Substitutions in a nanobody directed at an Erysipelotrichales immunoglobulin-like domain-containing protein

The starting design is a 113-residue nanobody that rests all three CDR loops and part of its framework against strands and loops of its target, an immunoglobulin-like domain-containing protein from Erysipelotrichales. All structures and binding effects here are model predictions, and experiments might show something different.

Target sequence: MIKKKIKLIFLLLFLTLSGCYSFPKNNDNPLGLELTLSDITPTQLVLTCKQSHTNFSNEVTTDLHYWIQKYEDNKWKDLEYITQVFFDETVEYSIPKNGEYYWTLVWSGIYGDLTVGTYRVKKIFKYKDKEYEYYAKFKIE

Starting nanobody: DVQLVESGGGLVQPGGSLRLSCAASESILKYVPMAWYRQGPGEQRELVAVIINPGDPHYADSVKGRFTISRDNAKNMVYLLMSNLRPEDTAVYYCNRPGVGPWGQGTQVTVSS

In silico complex, binder last:
């Protein structure tokens, strides 16, 4: 019983700690978005997008497309698709004012199971016809 | 991987209604995007509706106000309620998670007088 409870607490700490650092530095967060990752496994995670400021309410949008990159040889490399992949970009989602938007990203059918390593999720957001790339890092241990 | 099976299609007159069902082989995870697509004769497959967050459905312009997507995670079900159907809604309808192939068999909807 004690080992089970300690393991659960330890797991929750690892998930929250390993996924928390996603903020850009030096004012390179033009849309005021915070991306965080949770429930990380080799096959999926939950991506949370929080708008920390009200300046862009309902005018910042995104679609369902995302990318996974792996850190290798001092650079970020796109993972290769293991099958034919489609992302429909015809529907856009507004990021709520003072709220959160959530996606469970399930990539095992897209990239396969991730191996041990350092990764990041790339997501593209739009504001006034301009695209902005955002990233959130995670590890598979 | 989750297996998705569509059902509920059929022949209906213009102005009629149908409810399509999508049964998942495993529990549908919270915030997993679930979508309905359709493919008419000789046409490319197109997105009809998607639901990501509870209570946050999204629709193609061609079906807004007529179709309703919903999900019941406890029953592993996604639904598409189609109302005020038109002949141009005739298609095979598919349920899937965006970005993932392969496709199932779909369910045929035919709108004809």

Numbering runs sequentially along each chain rather than by an antibody scheme, and residues belong to the nanobody unless marked as the target's. In CDR1, Tyr31 lies against target Tyr102, Trp103 and Thr104, pairing backbones with the last. In CDR2, Ile52, Asp56 and His58 gather around target Tyr93 and Tyr101. Pro33, Val50 and Pro98 meet target Leu64, while framework Tyr37 and Trp103 touch target Phe86. Each mutant is compared with the parent sequence, the best design up to that point.

Following substitution of proline 102 to glycine, predicted binding is essentially unaltered. Neither residue holds a steady target contact at this CDR3 position, although framework Trp103 loses touch with target Phe86. The parent sequence stays.

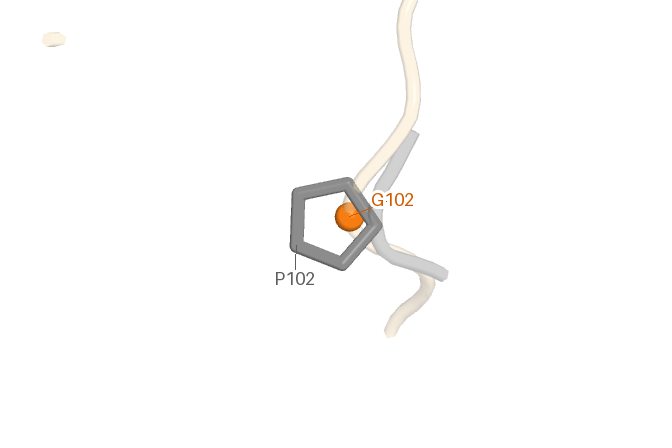
Proline 102 to glycine, with the old side chain gray and the new orange; target residues, blue in close-ups, are too distant to appear here. The close-ups each come from a single predicted structure, whose polar contacts are dashed; the text counts only contacts that most of the models share.

Changing leucine 29 to glycine and glycine 101 to glutamine seems to hurt predicted binding. Leu29 in CDR1 only grazes target Gln44 and Thr104, as Gly101 in CDR3 does target Gln84. Such faint contacts do not explain why the mutant cannot be placed reliably.

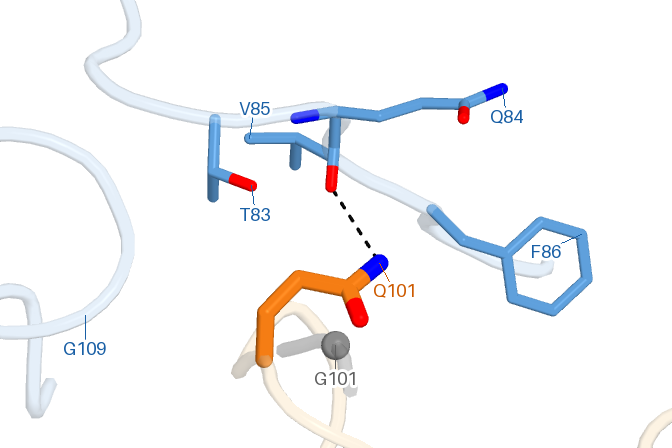
Glycine 101 to glutamine, with target Thr83 through Phe86 and Gly109.

For proline 98 to leucine, the prediction is poorer binding. The compact CDR3 proline sits against target Leu64, and the mutant has no dependable pose. Leucine may be too bulky for this spot.

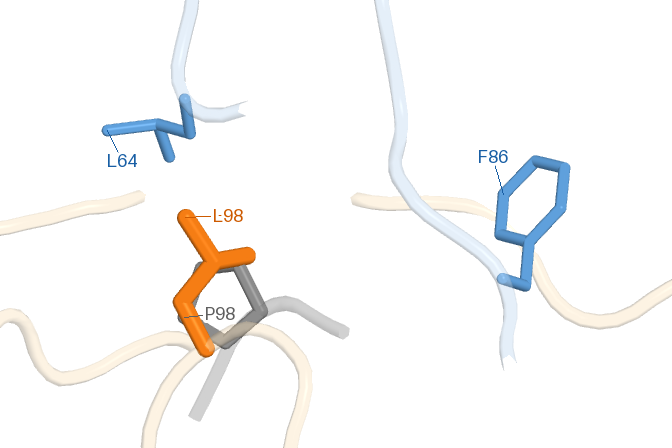
Proline 98 to leucine, with target Leu64 and Phe86.

Following substitution of aspartate 56 to lysine and histidine 58 to tyrosine, predicted binding is greatly reduced. Both original side chains hydrogen-bond to target Tyr101, and His58 also touches target Val91 and Tyr93. The mutant's placement is uncertain, plausibly because these polar partners are gone.

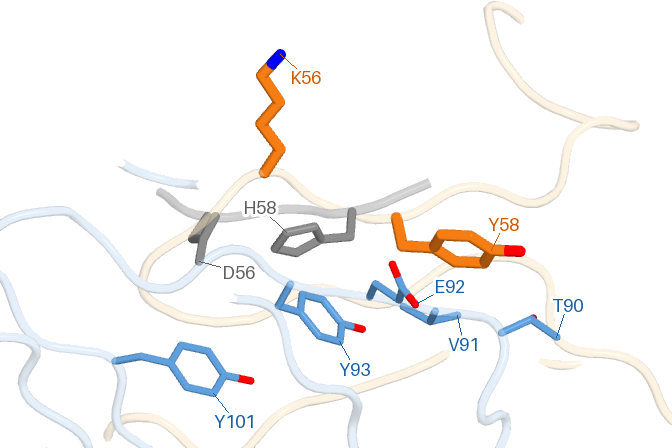
Aspartate 56 to lysine and histidine 58 to tyrosine, with target Thr90 through Tyr93 and Tyr101.

Changing isoleucine 52 to tyrosine and aspartate 56 to leucine seems to hurt modelled binding badly, and no clear pose emerges. Leucine cannot reproduce the hydrogen bond to target Tyr101, and tyrosine may crowd the space Ile52 fills beside target Tyr93 and Tyr101.

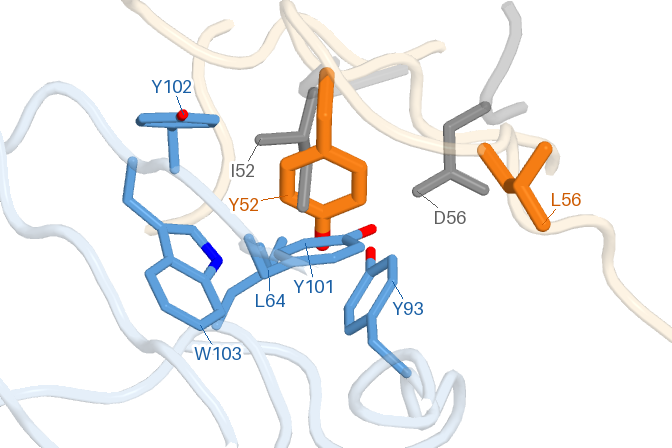
Isoleucine 52 to tyrosine and aspartate 56 to leucine, overlaid on the parent pose, with target Leu64, Tyr93 and Tyr101 through Trp103.

For isoleucine 52 to phenylalanine with aspartate 56 to tyrosine, the prediction is much poorer binding. Two large rings replace smaller neighbours of target Tyr101, and the complex is poorly defined. Crowding is a possible cause, but the two effects cannot be separated.

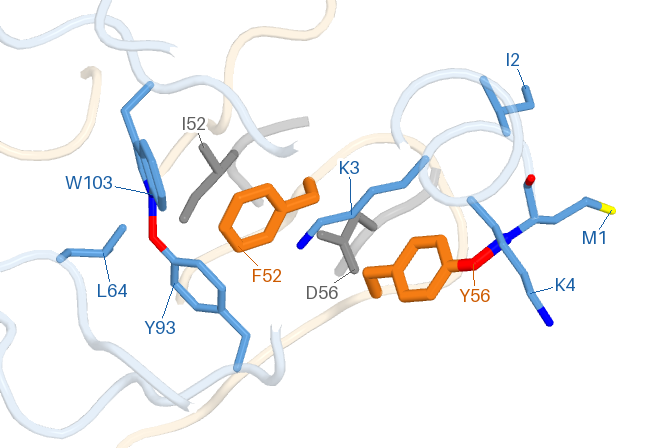
Isoleucine 52 to phenylalanine and aspartate 56 to tyrosine, with target Met1 through Lys4, Leu64, Tyr93 and Trp103.

Following substitution of valine 32 to glutamate and glycine 101 to glutamine, predicted binding is enhanced. Residue 32 in CDR1 shifts its contact from target Thr104 to Val106, and Gln101 lies against target Gln84, which glycine hardly reached. Pro98 gains target Phe87, while Lys30 loses its backbone hydrogen bond to target Thr104 and His58 leaves target Val91. The longer reach of the new side chains may outweigh those losses. This mutant becomes the parent sequence.

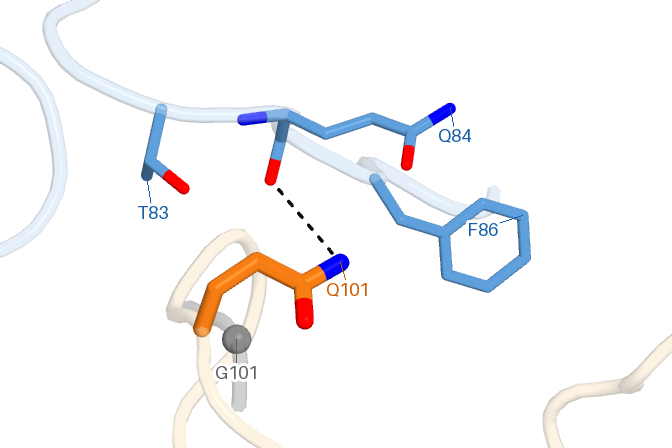
Glycine 101 to glutamine, with target Thr83, Gln84 and Phe86.

Changing leucine 29 to glycine and proline 98 to alanine seems to help predicted binding. The smaller residues only brush target Thr104 and Leu64, respectively, and contacts with target Gln84, Phe86, Phe87 and Asp88 lapse. However, Tyr31 adds a backbone hydrogen bond to target Thr104, and Asn53 meets target Tyr101 and hydrogen-bonds to the backbone of target Tyr102. The trimming may let CDR1 and CDR2 settle more closely. Both substitutions are carried forward.

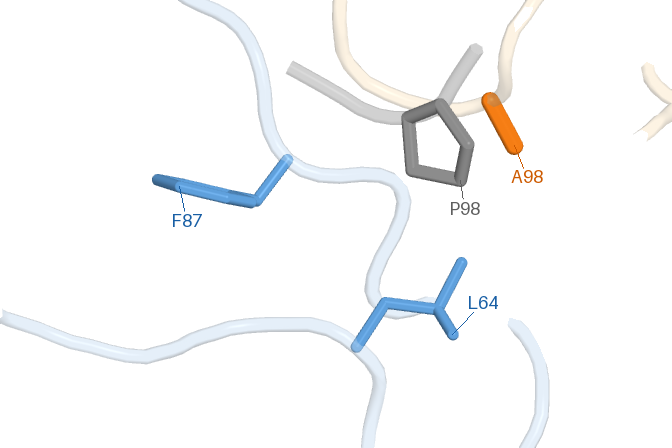
Proline 98 to alanine, with target Leu64 and Phe87.

For tyrosine 31 to glutamine, the computed result is much poorer binding. The tyrosine now spans target Val46, Tyr102, Trp103 and Thor104. Glutamine probably cannot replace that broad, flat surface, and the mutant finds no convincing position.

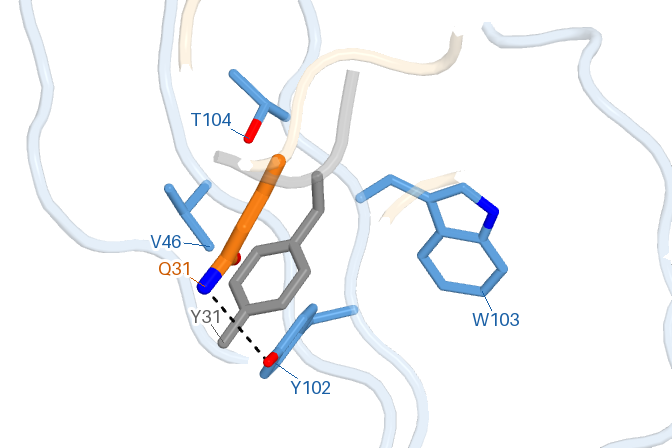
Tyrosine 31 to glutamine, with target Val46 and Tyr102 through Thr104.

Following substitution of isoleucine 52 to phenylalanine and glycine 99 to phenylalanine, predicted binding falls sharply. Ile52 nestles among target Leu64, Tyr93, Tyr101 and Trp103, while Gly99 in CDR3 skims target Val85 through Phe87. Either ring might obstruct the fit, but there is no reliable pose to show which.

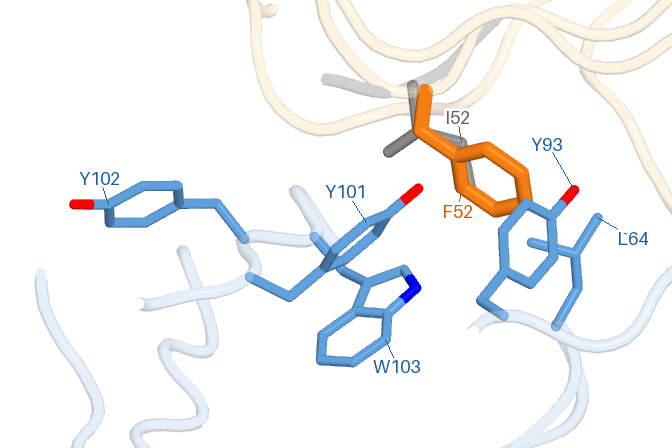
Isoleucine 52 to phenylalanine, overlaid on the parent pose, with target Leu64, Tyr93 and Tyr101 through Trp103.

The glycine 29 to arginine change seems to hurt modelled binding severely. Gly29 scarcely meets target Thr104, yet the mutant cannot be placed with confidence. A long, charged side chain may disturb how CDR1 sits.

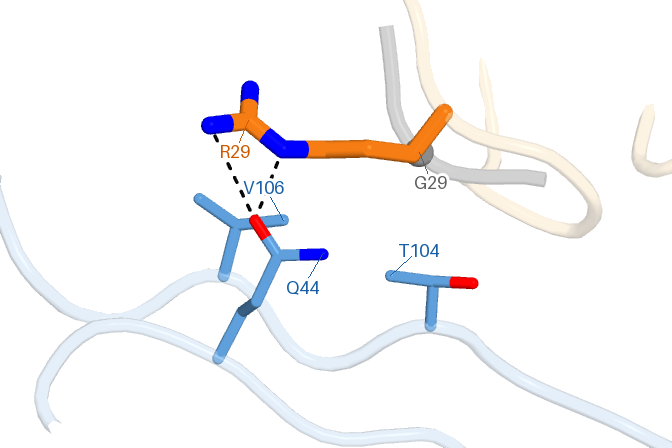
Glycine 29 to arginine, with target Gln44, Thr104 and Val106.

For tyrosine 31 to phenylalanine, the prediction is poorer binding. Phenylalanine keeps the backbone hydrogen bonds and the contacts with target Val46, Tyr102 and Trp103, but no longer presses against target Thr104. The milder penalty compared with glutamine suggests that the ring does much of the work and the hydroxyl adds to it.

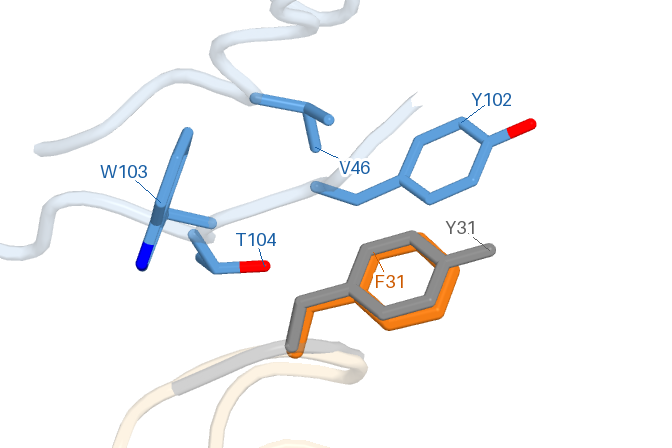
Tyrosine 31 to phenylalanine, with target Val46 and Tyr102 through Thr104.

Following substitution of glycine 29 to serine and alanine 98 to glycine, predicted binding is greatly reduced. The parent's glancing contacts with target Thr104 and Leu64 do not account for the loss of a defined pose, though altered loop flexibility might.

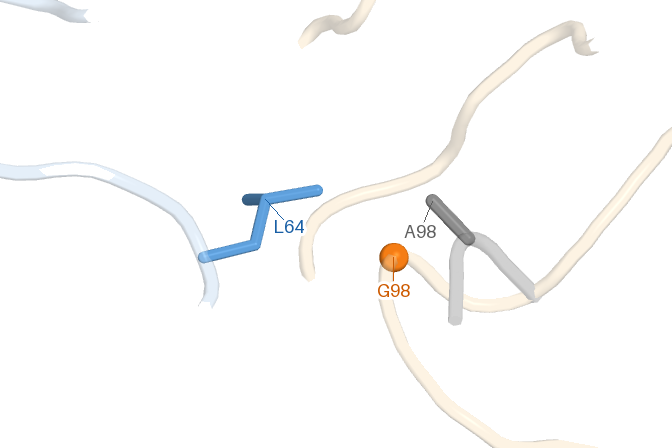
Alanine 98 to glycine, with target Leu64.

The proline 102 to glycine change, made in the current parent sequence, seems to help predicted binding. Residue 102 still has no steady partner, but Val100 now forms a backbone-to-backbone hydrogen bond with target Phe86, and Gln101 regains target Gln84. A freer CDR3 backbone may pay off only alongside the intervening substitutions, since the same change was neutral earlier. Gly102 is kept.

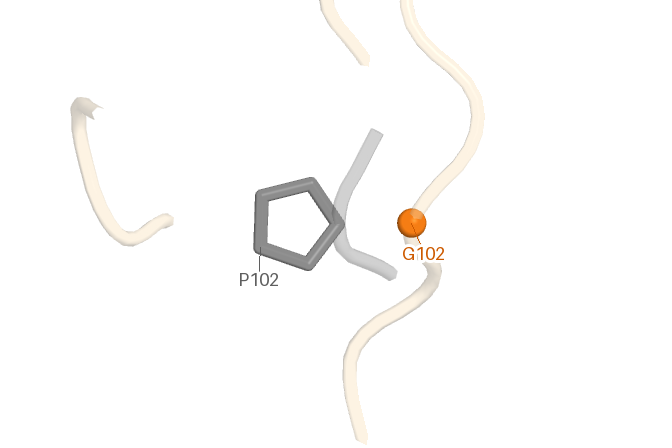
Proline 102 to glycine, with no target residue near enough to draw.

For glycine 55 to asparagine with proline 57 to glutamate, the prediction is improved binding. Neither CDR2 position engages the target steadily before or after, so the effect is presumably indirect. Ala98, Val100 and Gln101 gain packing against target Leu64, Phe86 and Thr83, respectively, while Ile52 leaves target Trp103 and Asn53 releases target Tyr101 and Tyr102. Both substitutions join the parent sequence.

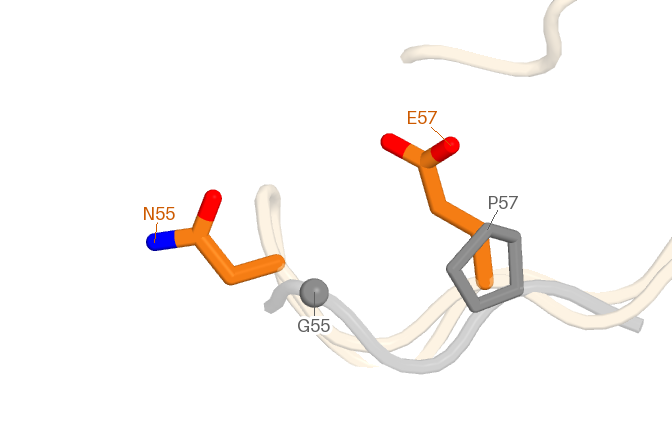
Glycine 55 to asparagine and proline 57 to glutamate, with no target residue near enough to draw.

Following substitution of glycine 29 to leucine and glutamate 32 to threonine, predicted binding drops steeply, leaving no trustworthy pose. Threonine may be too short to reach target Val106 as glutamate does, or leucine may no longer fit near target Gln44 and Thr104.

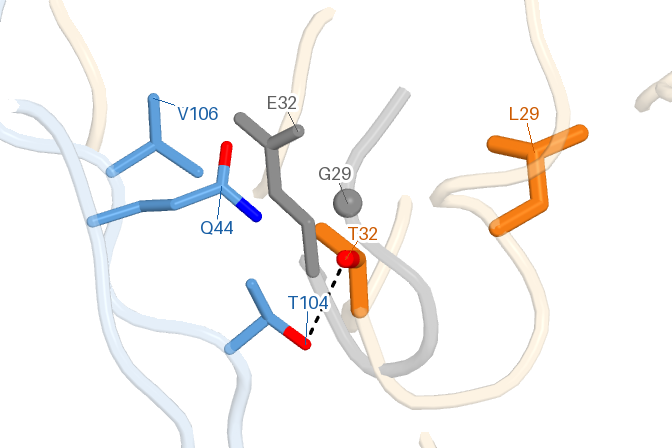
Glycine 29 to leucine and glutamate 32 to threonine, with target Gln44, Thr104 and Val106.

The isoleucine 52 to glutamine change seems to hurt predicted binding greatly. Glutamine still touches target Tyr93 and Tyr101, reaches target Trp103, and adds hydrogen bonds to target Tyr93 and the backbone of target Tyr102. Glu32 and the framework also gain contacts, but CDR3 loses packing against target Thr83, Phe86 and Gly109. Burying a polar amide among aromatic rings may cost more than its hydrogen bonds return.

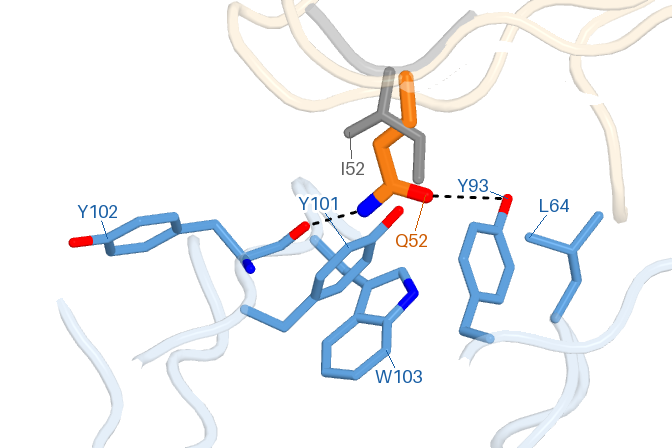
Isoleucine 52 to glutamine, with target Leu64, Tyr93 and Tyr101 through Trp103.

The best design carries Gly29, Glu32, Asn55, Glu57, Ala98, Gln101 and Gly102. Its interface is modelled with confidence, and its predicted binding is far better than that of the starting design.

Final nanobody: DVQLVESGGGLVQPGGSLRLSCAASESIGKYEPMAWYRQGPGEQRELVAVIINPNDEHYADSVKGRFTISRDNAKNMVYLLMSNLRPEDTAVYYCNRAGVQGWGQGTQVTVSS

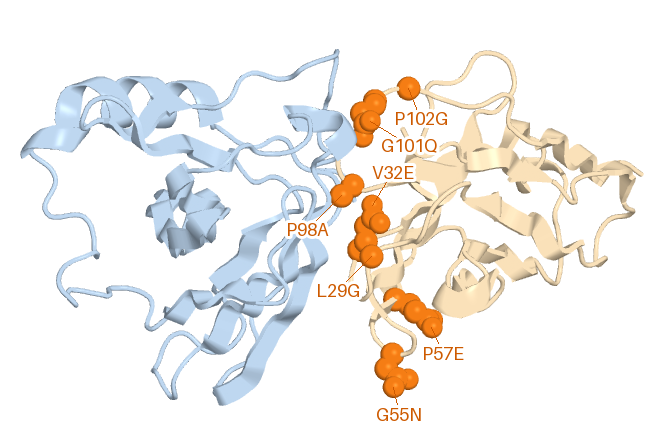
The final complex, with the target pale blue, the nanobody pale orange and side chains that differ from the start as orange spheres.

The predictions favor a binder that holds this target in three places. In CDR1, they favor tyrosine at 31, with its ring against target Val46, Tyr102 and Trp103 and its backbone paired with target Thr104, accompanied by Glu32 on target Val106. In CDR2, they favor aliphatic isoleucine at 52 against target Tyr93 and Tyr101, with Asp56 supplying a hydrogen bond and His58 alongside. In CDR3, the favored arrangement has a compact residue at 98 joining Pro33 on target Leu64, Val100 joining framework Trp103 on target Phe86, and Gln101 reaching target Thr83 and Gly109.

Positions with little direct contact also count, and the value of glycine at 29 and 102 appears to depend on the surrounding sequence. The predictions disfavor removing the ring at 31, arginine at 29, glutamine at 52 and leucine at 98. They also disfavor every tested pair that puts an aromatic ring at 52 or replaces Asp56.